# Nanobody substitutions against a bacterial DUF2914 domain

The target was a bacterial DUF2914 domain-containing protein, and the binder a 120-residue nanobody, numbered sequentially along its chain. All structures and binding effects here were computed, not measured.

Target: MIILTGEQMFTIIGSMAIEIDEPIKVGAVFSRGEVRPVWFSWKGRQVKIKETAFTWKSREGRAVILHFSVTDGQGLYEVCYNKESLGWRITKSEEQ

Starting design: EVQLAESGGGLVEPGGSLRLSCAASGRTISDYAMGWGRQAPGKQRELVATILTSGQIYYVDSVKGRFTISRDNAKNTVYLQMNSLKPEDTAVYYCNANRTSDDGFLLDSWGQGTQVTVSS

The nanobody lay along the target's E51–W56 strand. Its framework residues R45, L47 and W110 covered target F54, CDR2 met target E51 and A53, and CDR3 reached target S31, R32, R36 and F68. Each design was compared with the incumbent, the best so far.

## 1. Position 58

The substitution was Y to Q at position 58 in CDR2, where tyrosine rested against target L76 and Q96. Predicted binding was weaker, so tyrosine stayed. Glutamine kept L76 and hydrogen-bonded to target S69, but probably could not replace the ring's broad surface.

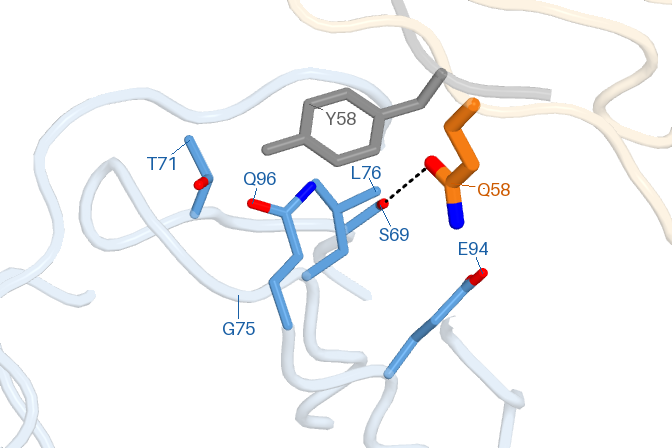
Y to Q at position 58 near target S69, L76 and Q96, with the old side chain gray, the new orange and target residues blue. Only one of the repeated predictions is pictured each time, with dashes for its possible hydrogen bonds; only those that persist from model to model count as bonds in the text.

## 2. Position 105

F to T at position 105 replaced a CDR3 ring lying against target S31 and R32. The modelled interface improved, making this the incumbent. Threonine hydrogen-bonded to S31 and touched target E34, while binder T50 and N96 gained bonds to the target backbone. A small hydroxyl-bearing residue apparently suited this polar patch.

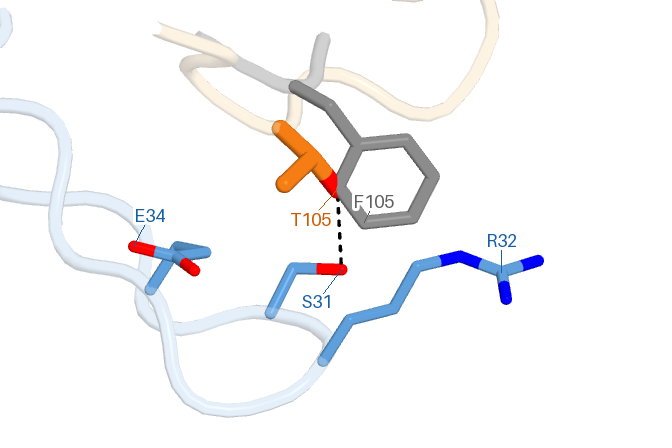
F to T at position 105, with target S31, R32 and E34.

## 3. Positions 96, 103 and 106

CDR3 received N to V at position 96, D to T at 103 and L to M at 106. N96 had touched target F54 and bonded to the T55 backbone, D103 formed a salt bridge with target R32, and L106 nestled against target R36, T52 and F68.

Predicted binding was far weaker, and the incumbent stood. Methionine added target T55, but the backbone bond and salt bridge disappeared. Any of the substitutions could have contributed.

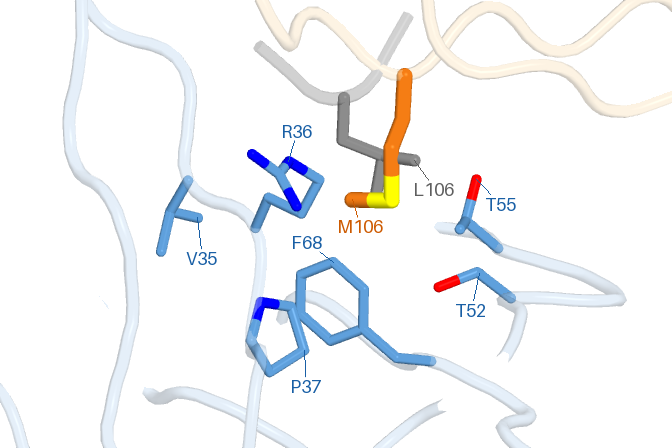
L to M at position 106, with target R36, T52, T55 and F68.

## 4. Positions 105 and 106

T to E at position 105 accompanied L to Q at 106, altering the residues against target S31 and E34 and against target R36, T52 and F68. This poorer predicted binder was dropped. Glutamate kept the S31 bond and paired with target R32, but glutamine lost F68. Forfeiting hydrophobic contact may have outweighed the new salt bridge.

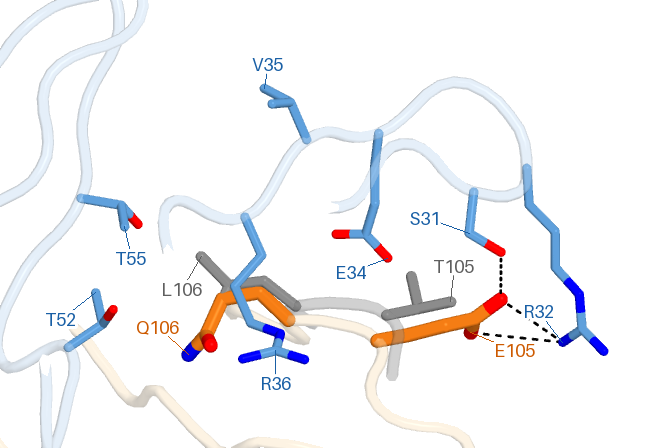
T to E at position 105 and L to Q at 106, with target S31, R32, R36 and T52.

## 5. Position 106

L to M at position 106 was tried alone, at the site formed by target R36, T52 and F68. It was predicted to destabilize the complex severely, and leucine remained. Methionine kept those neighbors and added target T55, yet binder T50 and N96 lost their bonds to the target backbone. Its longer chain may have disturbed the fit along the strand.

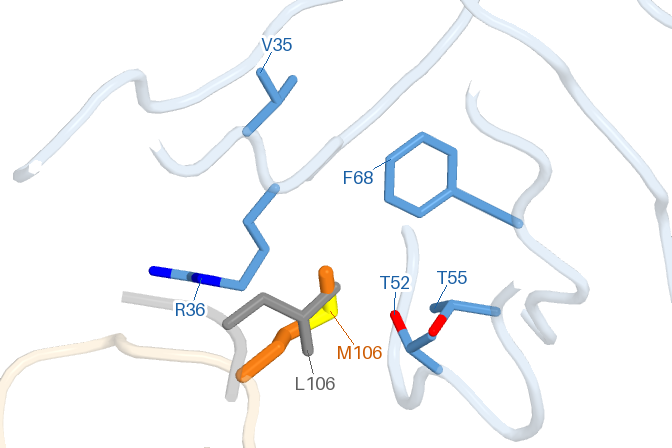
L to M at position 106, with target R36, T52, T55 and F68.

## 6. Position 103

D to E at position 103 lengthened the partner of target R32. The modelled interface deteriorated, leaving the incumbent unchanged. Glutamate found no lasting contact, and hydrogen bonds from binder T50, N96 and T105 vanished. The salt bridge evidently depended on reach as well as charge.

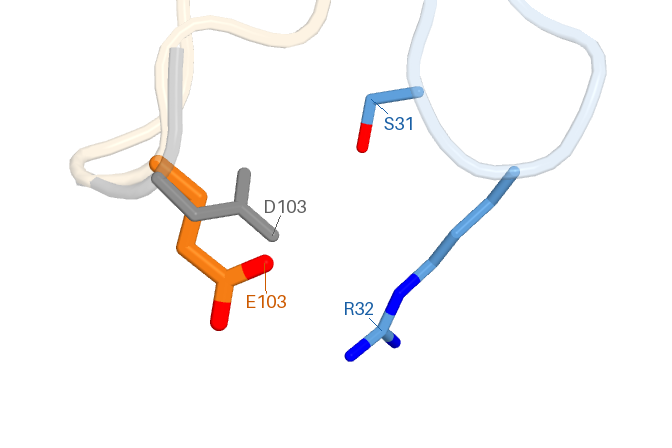
D to E at position 103, with target S31 and R32.

## 7. Positions 34, 101 and 103

This design combined M to V at position 34 in CDR1, S to D at 101 and D to E at 103. Only D103, paired with target R32, had held a steady contact.

Predicted binding was stronger, and it became the incumbent. V34 grazed target A53, E103 grazed R32, D101 had no stable partner, and binder N96 gained another bond to target T55. The contacts explained little, though the glutamate's earlier showing pointed to the other substitutions or the combination.

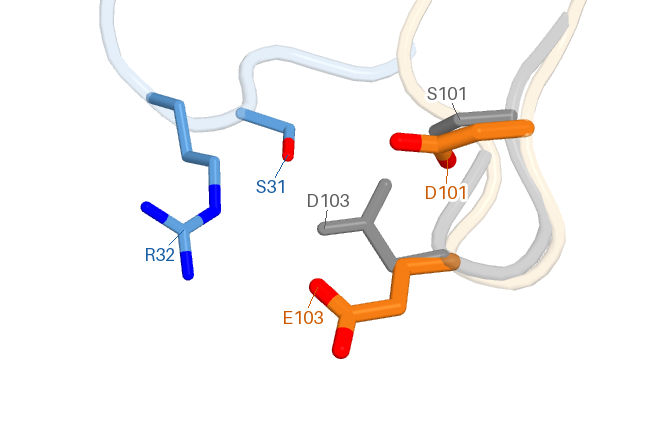
S to D at position 101 and D to E at 103, with target S31 and R32.

## 8. Position 56

Q to K at position 56 changed a CDR2 residue that only brushed target G73. Predicted binding was essentially unchanged, so the incumbent held. Lysine bonded to the G73 backbone, and binder D101 paired with target R32. Such exposed interactions may gain little over contact with water.

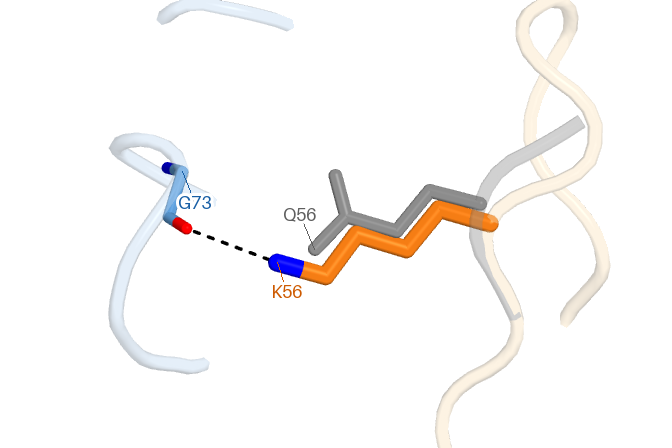
Q to K at position 56, with target G73.

## 9. Position 53

T to R at position 53 replaced a CDR2 residue that touched target E51 and bonded to it through both backbone and side chain. The modelled interface was about as good, and threonine stayed. Arginine kept only the backbone bond, forming no salt bridge despite its charge. That bond may have been the one that mattered.

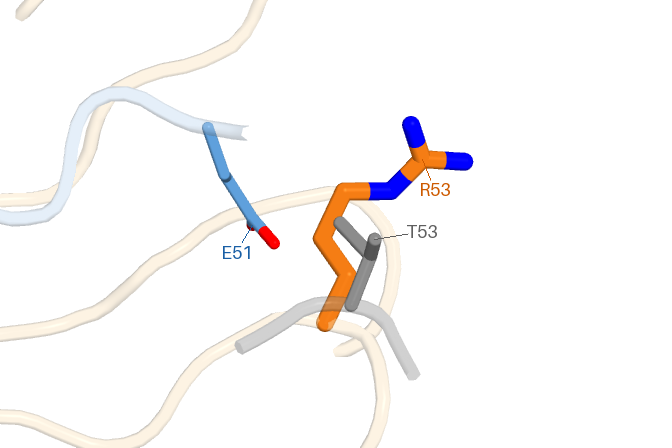
T to R at position 53, with target E51.

## 10. Positions 56 and 108

Q to K at position 56, beside target G73, was paired with D to S at 108 in CDR3. D108 had bonded to target T55 but sat near the like-charged target E34.

The pair was predicted to stabilize the complex and became the incumbent. K56 bonded to the G73 backbone, S108 kept T55, binder N98 also bonded to T55, and binder D101 paired with target R32. Since lysine alone had been neutral, relief of charge repulsion was the likely benefit.

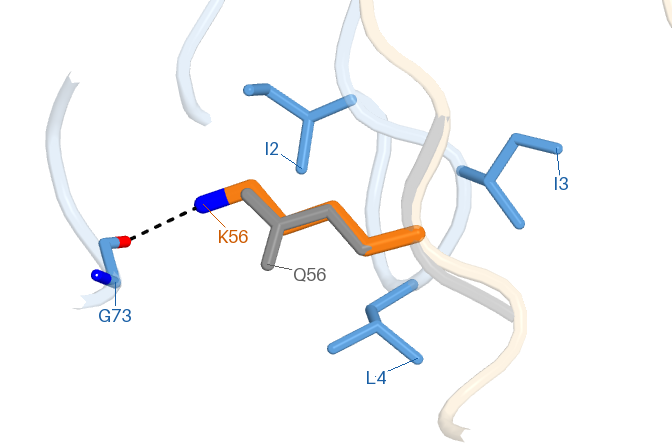
Q to K at position 56 near target G73, with the old binder laid onto the new pose.

## 11. Positions 35, 55 and 106

The substitutions were G to S at position 35, G to L at 55 and L to F at 106. G35 had skimmed target A53 and F54, G55 lacked steady contact, and L106 met target R36, T52 and F68.

Predicted binding weakened, and none was kept. S35 bonded to the A53 backbone, L55 stayed unengaged and F106 added target T55, while binder N98 lost T52 and T55. Added bulk may have displaced that asparagine.

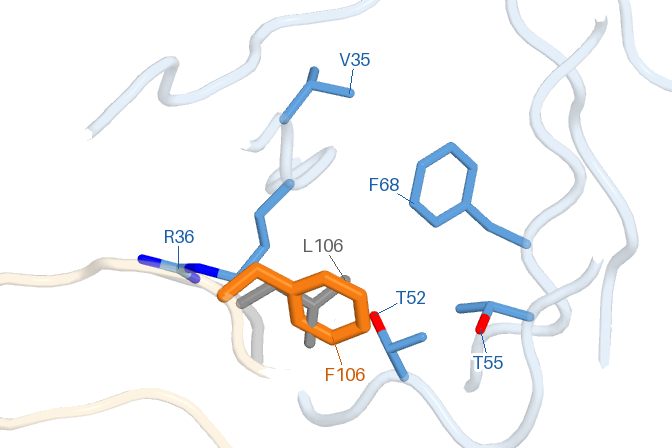
L to F at position 106, with target R36, T52, T55 and F68.

## 12. Positions 31, 101 and 105

D to E at position 31 in CDR1 joined D to N at 101 and T to D at 105. D31 had no regular partner, D101 paired with target R32, and T105 bonded to target S31 and R32.

The result was a poorer predicted binder and was set aside. E31 and N101 made no lasting contacts, and D105 retained only the S31 bond. Releasing R32 was a plausible cost.

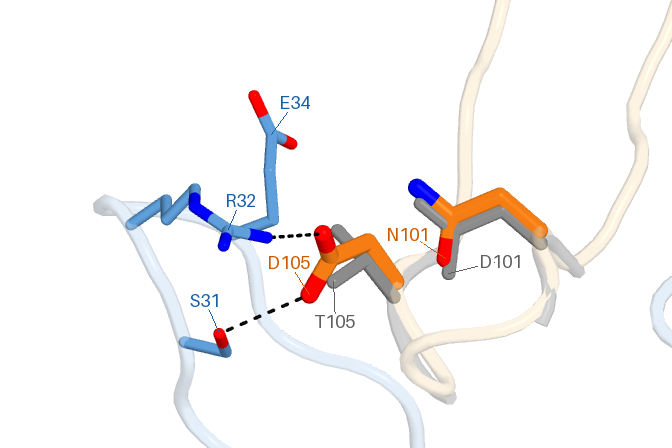
D to N at position 101 and T to D at 105, with target S31, R32 and E34.

## 13. Positions 33, 56 and 103

A to Y at position 33 came with K to R at 56 and E to V at 103. The old residues had respectively touched target E51, bonded to G73 and brushed R32.

The modelled interface deteriorated, and the incumbent remained. R56 kept its bond and V103 stayed marginal, while Y33 lost E51 and merely grazed target T52. The ring was possibly too large there.

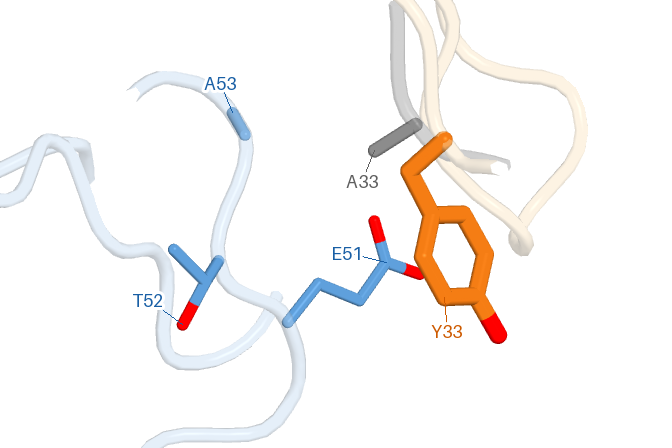
A to Y at position 33, with target E51, T52 and A53.

## 14. Positions 59, 101 and 105

This design carried Y to F at position 59, D to T at 101 and T to S at 105. Y59 had skimmed target E94, while D101 and T105 engaged the target's S31–R32 patch.

It was predicted to destabilize the complex and went no further. F59 remained peripheral, T101 lost the salt bridge and S105 lost the hydrogen bonds, again suggesting that this patch mattered.

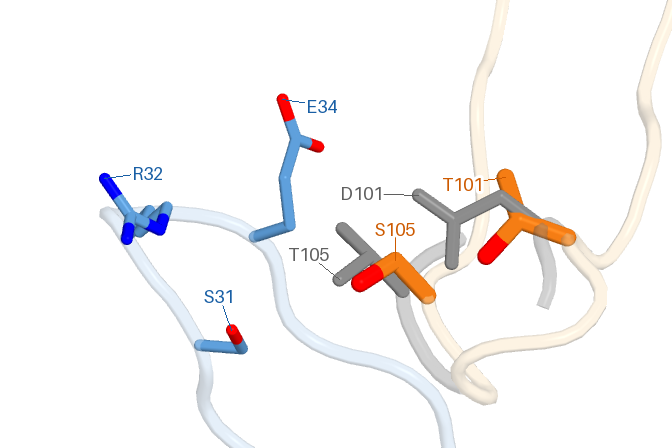
D to T at position 101 and T to S at 105, with target S31, R32 and E34.

## 15. Position 98

N to L at position 98 replaced a CDR3 amide that touched target T52 and bonded to T55. Predicted binding fell, so asparagine stayed. Leucine spread across target T52 through T55 but could not hydrogen-bond, and binder R45 lost target F54. Broader packing apparently did not repay those losses.

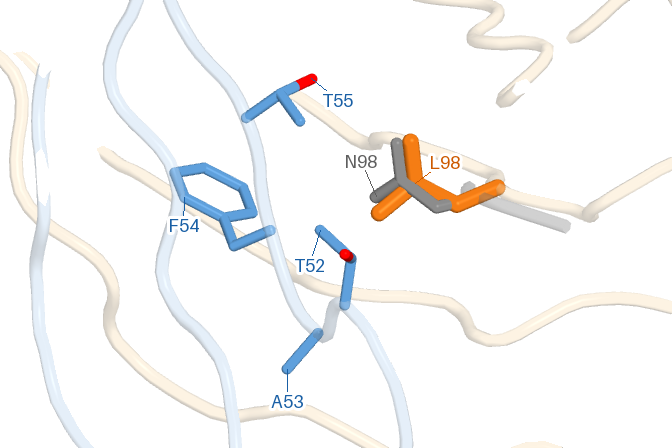
N to L at position 98, with target T52, A53, F54 and T55.

## 16. Positions 59, 98 and 106

Y to G at position 59, N to R at 98 and L to I at 106 altered residues lying, respectively, near target E94, against T52 and T55, and against R36, T52 and F68.

This was a much poorer predicted binder and was discarded. R98 bonded to the target A53 backbone, I106 lost F68, and the pose shifted, bringing in target F10 and I12. The rearrangement obscured individual effects.

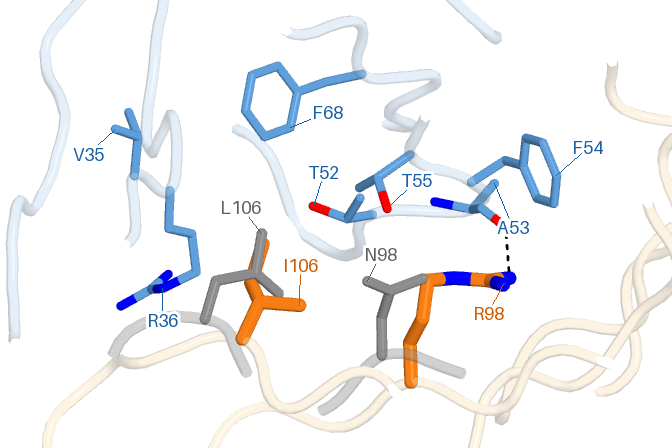
N to R at position 98 and L to I at 106, with target R36, T52, A53 and F68.

## What the predictions favor

Design 10 was the overall best, a far better predicted binder than the start, with a confidently modelled interface. It carried V34, K56, D101, E103, T105 and S108.

Final design: EVQLAESGGGLVEPGGSLRLSCAASGRTISDYAVGWGRQAPGKQRELVATILTSGKIYYVDSVKGRFTISRDNAKNTVYLQMNSLKPEDTAVYYCNANRTDDEGTLLSSWGQGTQVTVSS

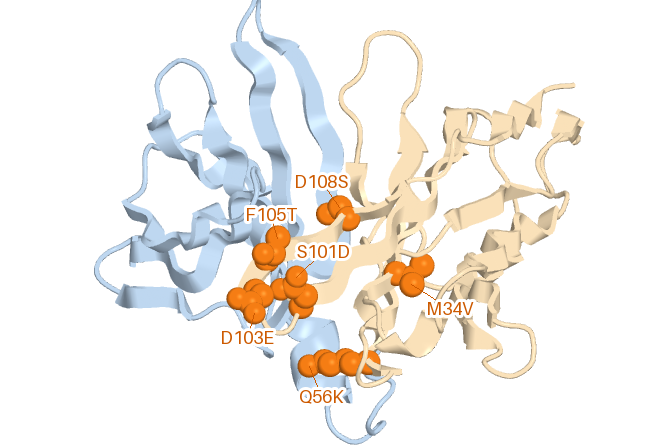
The final complex, with target pale blue, binder pale orange and side chains that differ from the start as orange spheres.

The predictions favor framework packing on target F54 and W56, a backbone bond from binder position 53 to target E51, and neutral polar residues around target T55: asparagine at binder positions 96 and 98, serine at 108. They favor leucine at 106 against target R36, T52 and F68, tyrosine at 58 against target L76, and threonine at 105 by target S31. Less certainly, they favor aspartate at 101 facing target R32 and a small residue at 33.

They disfavor methionine at 106, an acid at 108 near target E34, and trading hydrogen bonds to target T55 for hydrophobic bulk.